The target is Peptidase S24-like, from Eubacteriales.

Target sequence: MAKVVKQVKSELIFPIIKEILDTGKSTRITVTGLSMYPFLREHIDSVELSNTSFINIHRGDIVMILRDSNEYVMHRVYRKEIDCFYIVGDAQQWIEGPLRPDQLVAIIIAVWRENKRIECINIWWRLLSSVWLLLLPLRCFIIRTYPKIRKLI

Starting minibinder: SEDEKDFDVDVRVRRLPGARDKNGDPVPDLNVRVRDKKGKGKLSKEDKEQIMRIMRRKIFAKIAQ

The structures here are computed rather than measured, so every effect on binding is a prediction.

## Candidate 1

Q: Does A19M/I63K reduce the binder's affinity for the target?

A: Yes, predicted affinity drops sharply. In the starting design, loop residue Ala19 rests against the target's Trp112, and helix residue Ile63 against its Ile20. The variant cannot be placed on the target with confidence. A charged lysine may suit that hydrophobic spot poorly, but the substitutions cannot be judged separately.

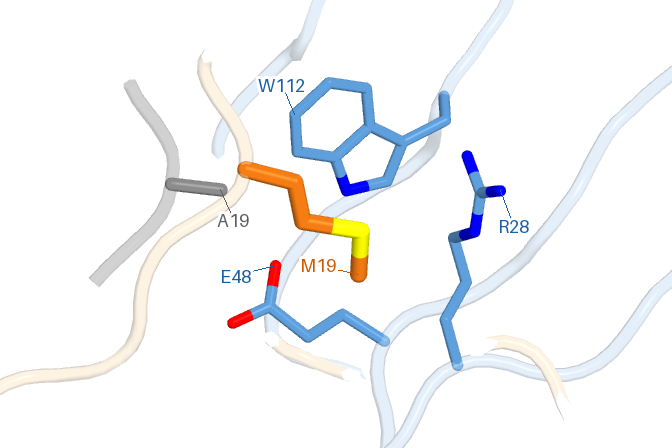
A19M near the target's Arg28, Glu48 and Trp112, with the old side chain gray, the new one orange and target residues blue. In every panel, a dashed line is a polar contact in that particular model; a bond that most other predictions lack is treated as absent in the text.

## Candidate 2

Q: Would the binder bind better or worse after M52R?

A: Neither, it should be similar. Met52, on the helix, lies against the target's Leu12 and Pro15, whereas arginine only grazes Leu12 and Ile16. Close packing here appears dispensable. Met52 stays.

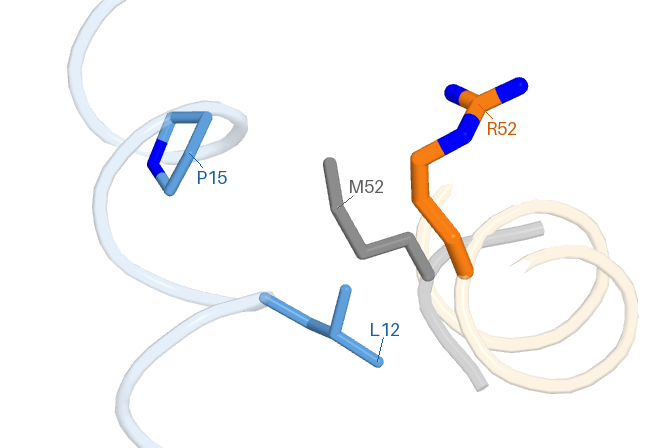
M52R beside the target's Leu12 and Pro15.

## Candidate 3

Q: What happens to affinity when L30I is introduced?

A: Predicted affinity rises. Position 30, on the binder's second strand, makes a backbone hydrogen bond to the target's Arg28 with either residue, so the contacts do not explain the gain. Isoleucine branches close to the backbone and favors strands, which may help while keeping the site hydrophobic. This becomes the baseline.

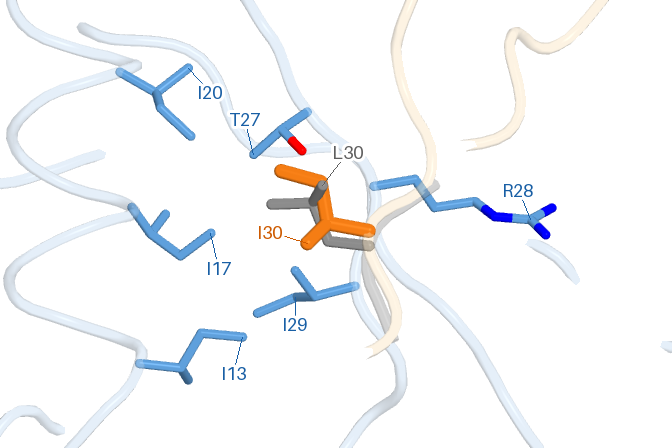
L30I among the target's Ile13, Ile20, Thr27 and Arg28.

## Candidate 4

Q: Does K48E/F60I improve binding?

A: No, it is predicted to make binding worse. On the helix, Lys48 forms a salt bridge with the target's Glu11; glutamate pairs with its Lys9 instead. Phe60 covers the target's Glu19 and Ile20, but the smaller isoleucine finds no lasting contact. The binder's Ile51 also leaves target Leu12, while its Arg33 and Arg35 reach target Val5 and Lys3. Lost helix packing may be the cost.

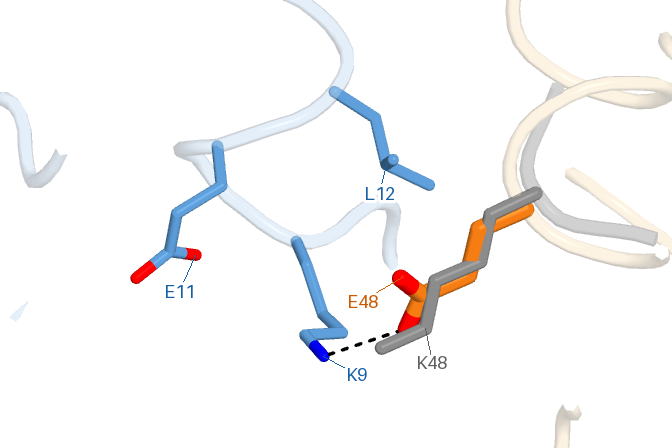
K48E near the target's Lys9, Glu11 and Leu12.

## Candidate 5

Q: Would the N23Q variant bind better or worse than the baseline?

A: Neither; it is expected to bind about the same. Asn23, in the loop, hydrogen-bonds to the backbone of the target's Gly24. The longer glutamine bonds to the backbone of target Thr23 and leans on Gly24. Either amide seems to serve, and the baseline stands.

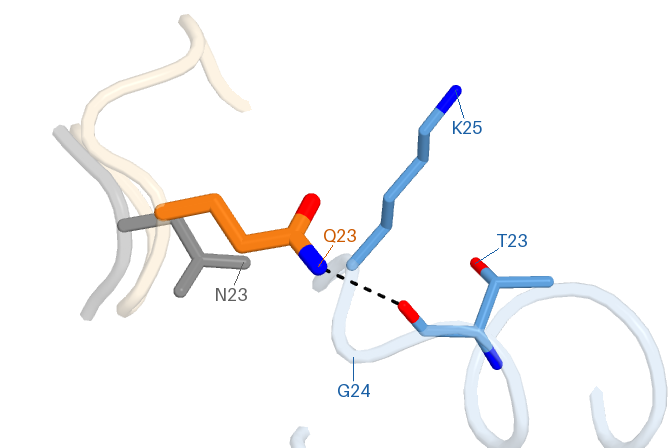
N23Q beside the target's Thr23, Gly24 and Lys25.

## Candidate 6

Q: Does N23Q/R35Y/F60W reduce affinity?

A: No, predicted affinity increases. Gln23 repeats the contacts just described. On the second strand, Arg35 only brushes the target's Val4 and Val5, while tyrosine settles against Val5. Trp60 keeps phenylalanine's contacts with target Glu19 and Ile20 and adds a hydrogen bond to Glu19, which its ring NH can donate. Since N23Q alone is neutral, one or both aromatics probably supply the gain. All three enter the baseline.

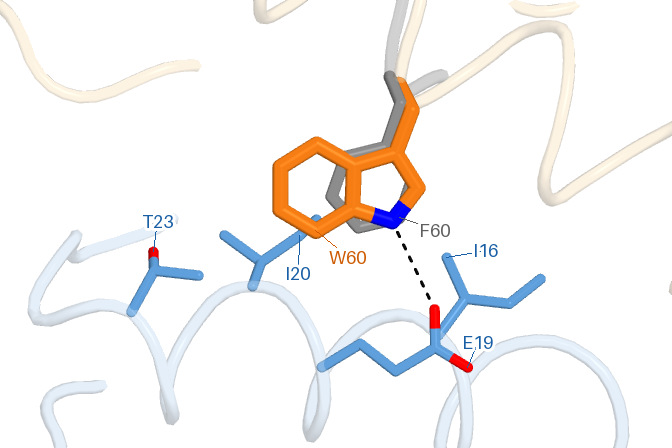
F60W against the target's Ile16, Glu19, Ile20 and Thr23.

## Candidate 7

Q: Would the binder bind better or worse after I30T/V32I/K40R?

A: Much worse, by prediction. In the baseline, Ile30 pairs with the backbone of target Arg28, its strand neighbor Val32 touches target Ile13, and loop residue Lys40 has no stable contact. The variant has no reliable modeled placement. Polar threonine or the bulkier Ile32 may disturb the strand, but neither is isolated.

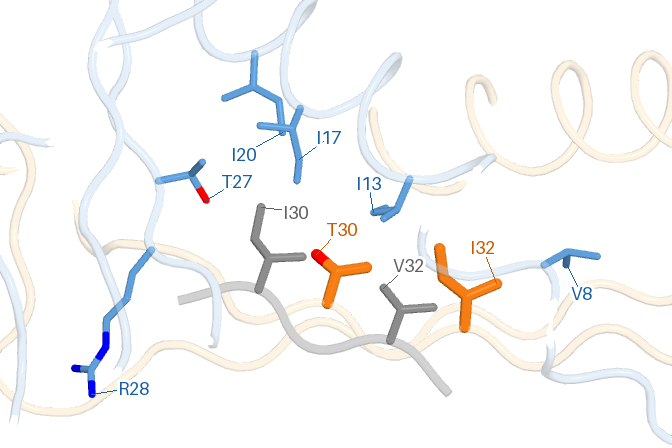
I30T and V32I near the target's Val8, Ile13, Thr27 and Arg28.

## Candidate 8

Q: What happens to affinity when K22E is introduced?

A: Predicted affinity falls. Lys22, in the loop, hydrogen-bonds to the target's Asn51, while glutamate holds on to nothing. The shorter, negative side chain cannot donate a hydrogen bond as lysine does, which likely explains the loss.

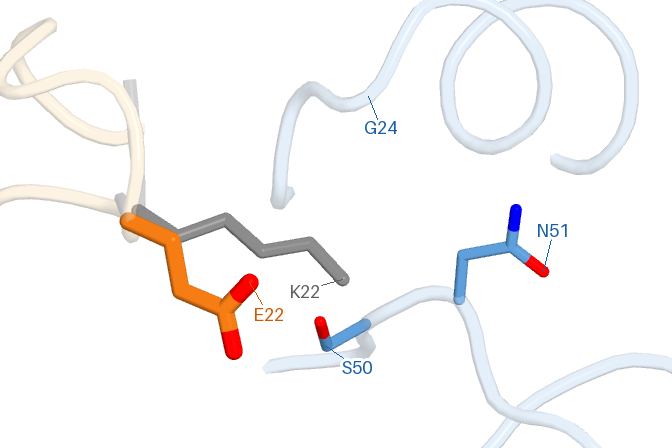
K22E near the target's Gly24, Ser50 and Asn51.

## Candidate 9

Q: Does Q23F/I63V improve binding?

A: No, modeled binding worsens. Phenylalanine gives up Gln23's hydrogen bond to target Thr23 and hardly reaches Gly24. Ile63 lies against the target's Ile20 and Lys25, but the shorter valine only skims Ile20. Contacts shift elsewhere too, and the binder's Lys22 loses its bond to target Asn51. Either substitution could be responsible.

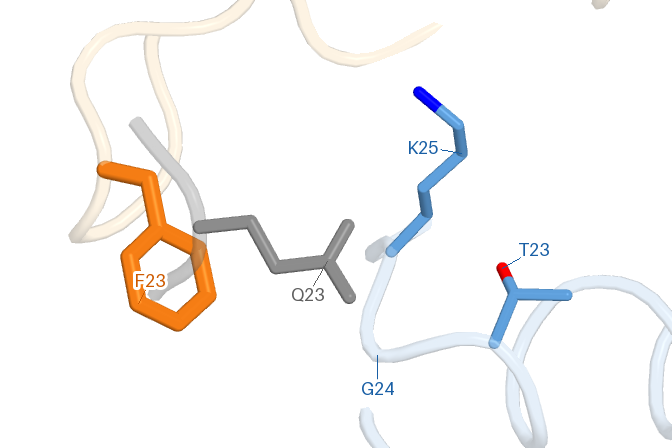
Q23F beside the target's Thr23, Gly24 and Lys25.

## Candidate 10

Q: Would the G18E/P28L variant bind better or worse than the baseline?

A: Better, according to the prediction. Loop residue Gly18 has no lasting contact, whereas glutamate lies against the target's Trp112. On the second strand, Pro28 meets target Thr27 and pairs with the backbone of Arg28. Leucine keeps that pairing, adds a backbone bond to target Ser26 and rests against Lys25. Unlike proline, it has a backbone NH to donate, which plausibly extends the strand pairing.

The binder's Ala19, Val27 and Ile30 also gain contacts with target Arg117, Glu48 and Thr27, respectively. Both substitutions join the baseline and share the credit.

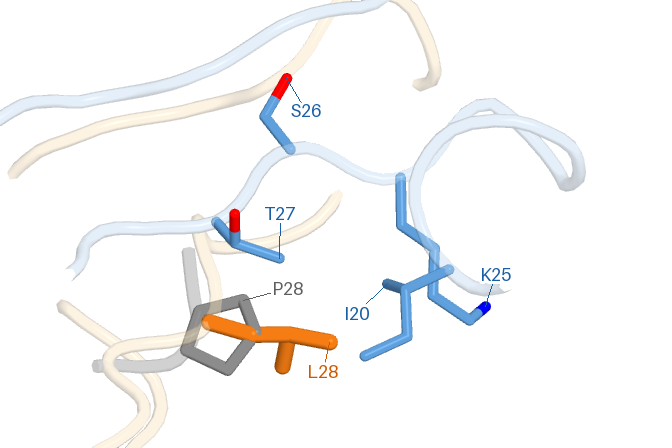
P28L near the target's Ile20, Lys25, Ser26 and Thr27.

## Candidate 11

Q: Does M52F reduce affinity?

A: No, predicted affinity seems steady. Phenylalanine keeps methionine's contacts with the target's Leu12 and Pro15 and adds Ile16. As with arginine, changing the packing here makes little difference, so Met52 remains.

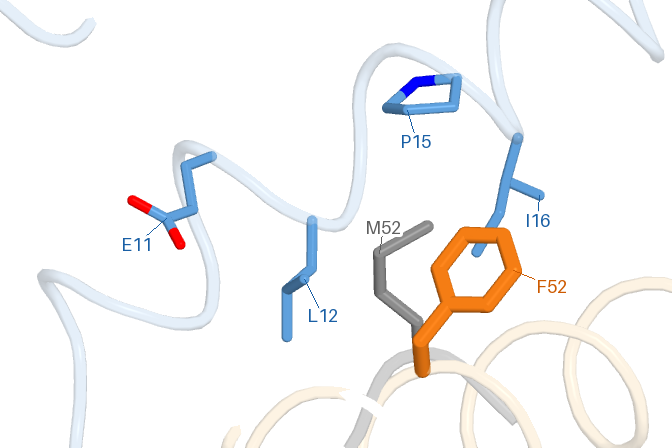
M52F beside the target's Leu12, Pro15 and Ile16.

## Candidate 12

Q: Would the binder bind better or worse after V27L/I30T?

A: It is expected to bind far worse. Loop residue Val27 touches the target's Ser26, Thr27, Arg28 and Glu48; leucine loses Arg28. Thr30 keeps the backbone pairing but hydrogen-bonds to target Thr27 where isoleucine packed. The binder's Ala19 also leaves target Arg117, and its Asp21 loses a bond to Ser26. Both candidates containing Thr30 fare badly, suggesting that branching without hydrophobicity is insufficient, though other substitutions accompany it each time.

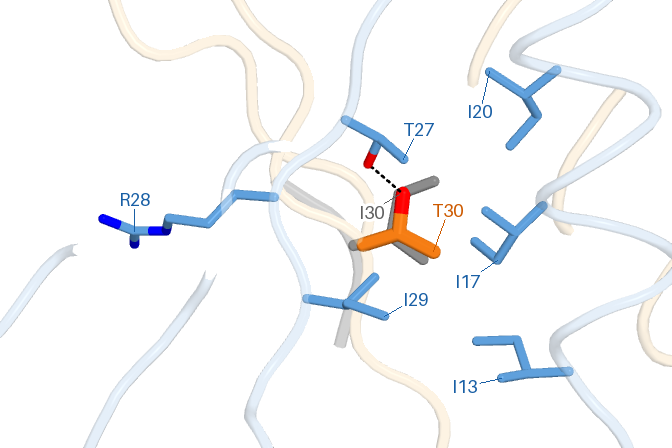
I30T among the target's Ile13, Ile20, Thr27 and Arg28.

## Candidate 13

Q: What happens to affinity when I30L/W60R is introduced?

A: Computed affinity falls. Leu30 retains the backbone pairing but touches the target's Ile13 instead of Thr27. Arg60 forms a salt bridge with target Glu19, giving up tryptophan's packing there and on Ile20. A new backbone bond between binder Val34 and target Val8 does not compensate. Reversing the helpful L30I probably contributes, as may losing the ring.

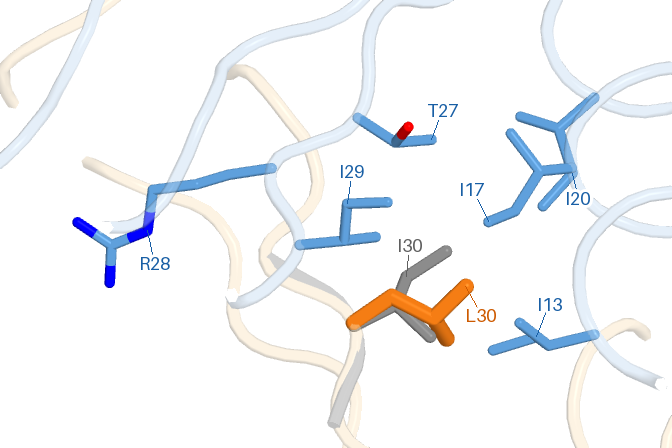
I30L among the target's Ile13, Ile20, Thr27 and Arg28.

## Candidate 14

Q: Does D29S/V34E/L43G improve binding?

A: No, predicted binding weakens. On the second strand, serine replaces Asp29's salt bridge to the target's Arg28 with a hydrogen bond. Glu34 keeps valine's backbone bond to target Lys6, and loop position 43 has no firm contact either way. The lost charge pair is a plausible cause, though removing two hydrophobic side chains could also loosen the binder's fold.

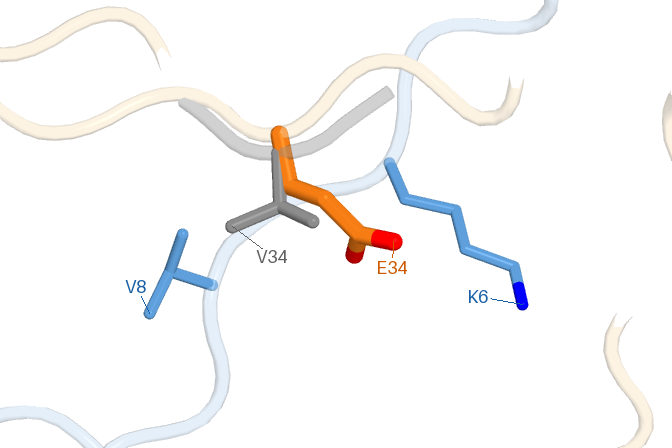
V34E beside the target's Lys6 and Val8.

## Candidate 15

Q: Would the Q23Y/W60R variant bind better or worse than the baseline?

A: Worse, in the model. Tyr23 still touches the target's Gly24 but lacks glutamine's bond to Thr23. Arg60 again trades aromatic packing for a salt bridge to target Glu19, and binder Ile63 slips off target Lys25. Both an aromatic at 23 and arginine at 60 now recur in weaker candidates, without either being isolated.

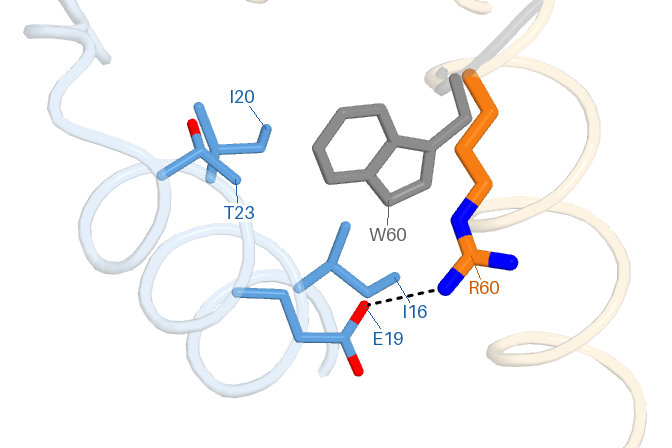
W60R against the target's Ile16, Glu19, Ile20 and Thr23.

## Candidate 16

Q: Does D21Q/V34K/D36V reduce affinity?

A: Yes, predicted affinity decreases greatly. Loop residue Asp21 touches the target's Lys25 and bonds to the backbone of Ser26; glutamine does neither. Lys34 loses valine's backbone bond to target Lys6, perhaps through charge repulsion. Position 36 makes only glancing contact before and after. The binder's loop also leaves target Trp112 and Arg117, so the damage seems spread across loop and strand.

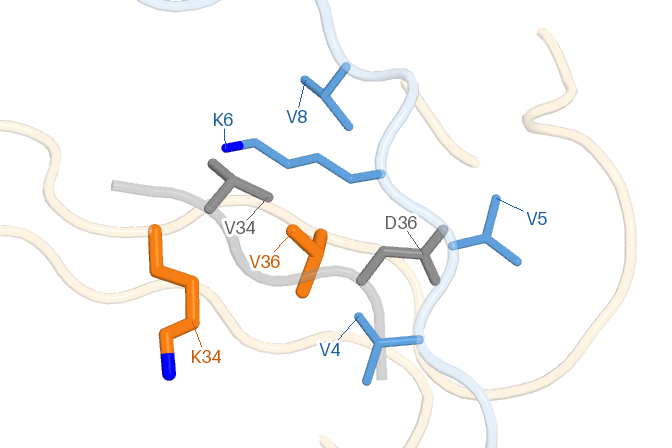
D36V and V34K along the target's Val4, Val5, Lys6 and Val8.

## Candidate 17

Q: Would the binder bind better or worse after D21S?

A: Neither, the prediction is similar. Serine loses aspartate's bond to the target's Ser26 and only brushes Gly24, Lys25 and Ser26. Binder Gln23 also loses its bond to target Thr23. These bonds appear dispensable, so their loss alone probably does not explain the earlier declines. Asp21 is kept.

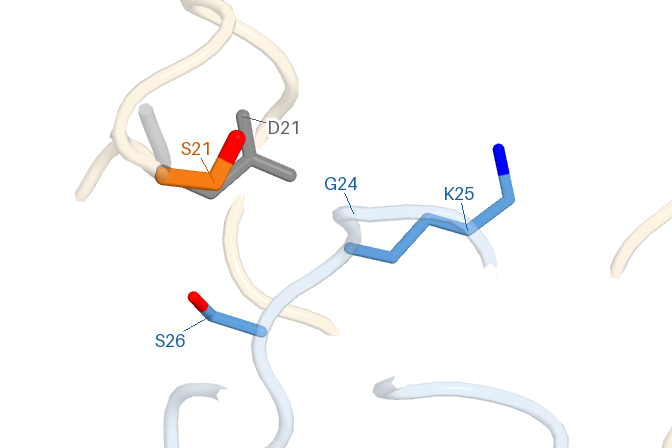
D21S beside the target's Gly24, Lys25 and Ser26.

## Candidate 18

Q: What happens to affinity when V27R/D29R is introduced?

A: Predicted affinity falls steeply. Arg27 exchanges valine's packing for a salt bridge with the target's Glu48, but sits near its positive Arg117. Arg29 replaces attraction to target Arg28 with a like charge. The binder's loop again leaves target Trp112 and Arg117. Repulsion from this arginine-bearing surface is a likely explanation.

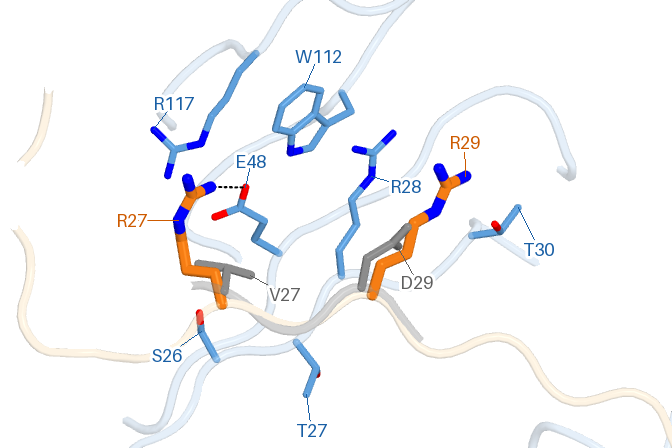
V27R and D29R near the target's Arg28, Glu48, Trp112 and Arg117.

## Candidate 19

Q: Does E18K/Q23N improve binding?

A: No, it is predicted to be roughly neutral. Lys18 loses glutamate's contact with the target's Trp112, and Asn23 returns to the backbone of target Gly24. Other contacts go too, including binder Lys48's salt bridge with target Glu11. This tolerance hints that P28L matters more than G18E in their shared gain. The baseline stands.

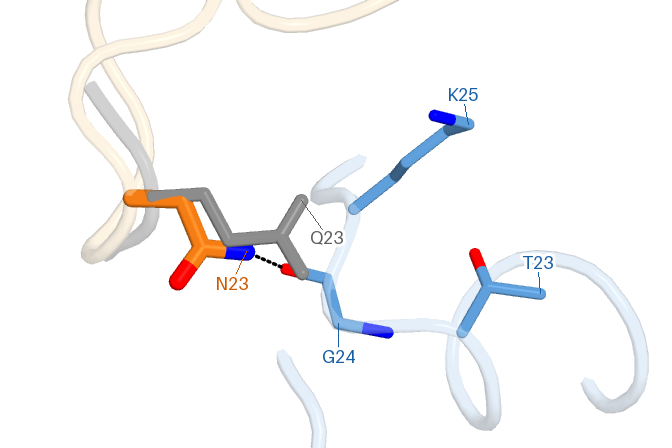
Q23N beside the target's Thr23, Gly24 and Lys25.

## What the target wants

The best design is candidate 10, which carries G18E/N23Q/P28L/L30I/R35Y/F60W. It has a confidently modeled interface and is predicted to bind far better than the start.

Final sequence: SEDEKDFDVDVRVRRLPEARDKQGDPVLDINVRVYDKKGKGKLSKEDKEQIMRIMRRKIWAKIAQ

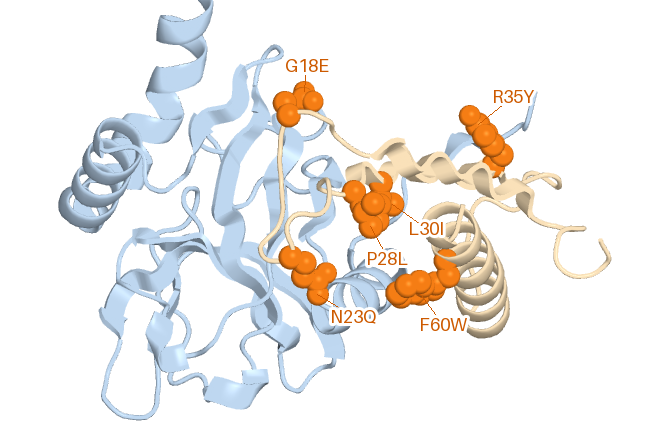
The final complex, with the target pale blue, the binder pale orange and side chains that differ from the start as orange spheres.

The predictions favor a binder strand that pairs with the target's backbone at Ser26, Arg28 and Lys6. Hydrophobic, branched Ile30 has the most direct support. Leu28, Val34 and Tyr35 also belong to the favored strand, as does a negative Asp29 facing target Arg28, though none is tested alone.

On the binder's helix, Met55, Ile59 and Ile63 cover the hydrophobic patch formed by target Leu12, Ile13, Ile16 and Ile20. A large aromatic at binder position 60, here tryptophan, appears to suit target Glu19 and Ile20. In the loop, the predictions favor Lys22 reaching target Asn51 and either amide at 23, while binder positions 18, 21 and 52 allow some variation.

They argue against glutamate at binder position 22. With less certainty, because these changes come in combinations, they also disfavor arginines at 27 and 29, threonine at 30, charges at 34, aromatics at 23, and replacing the ring at 60 or the isoleucine at 63.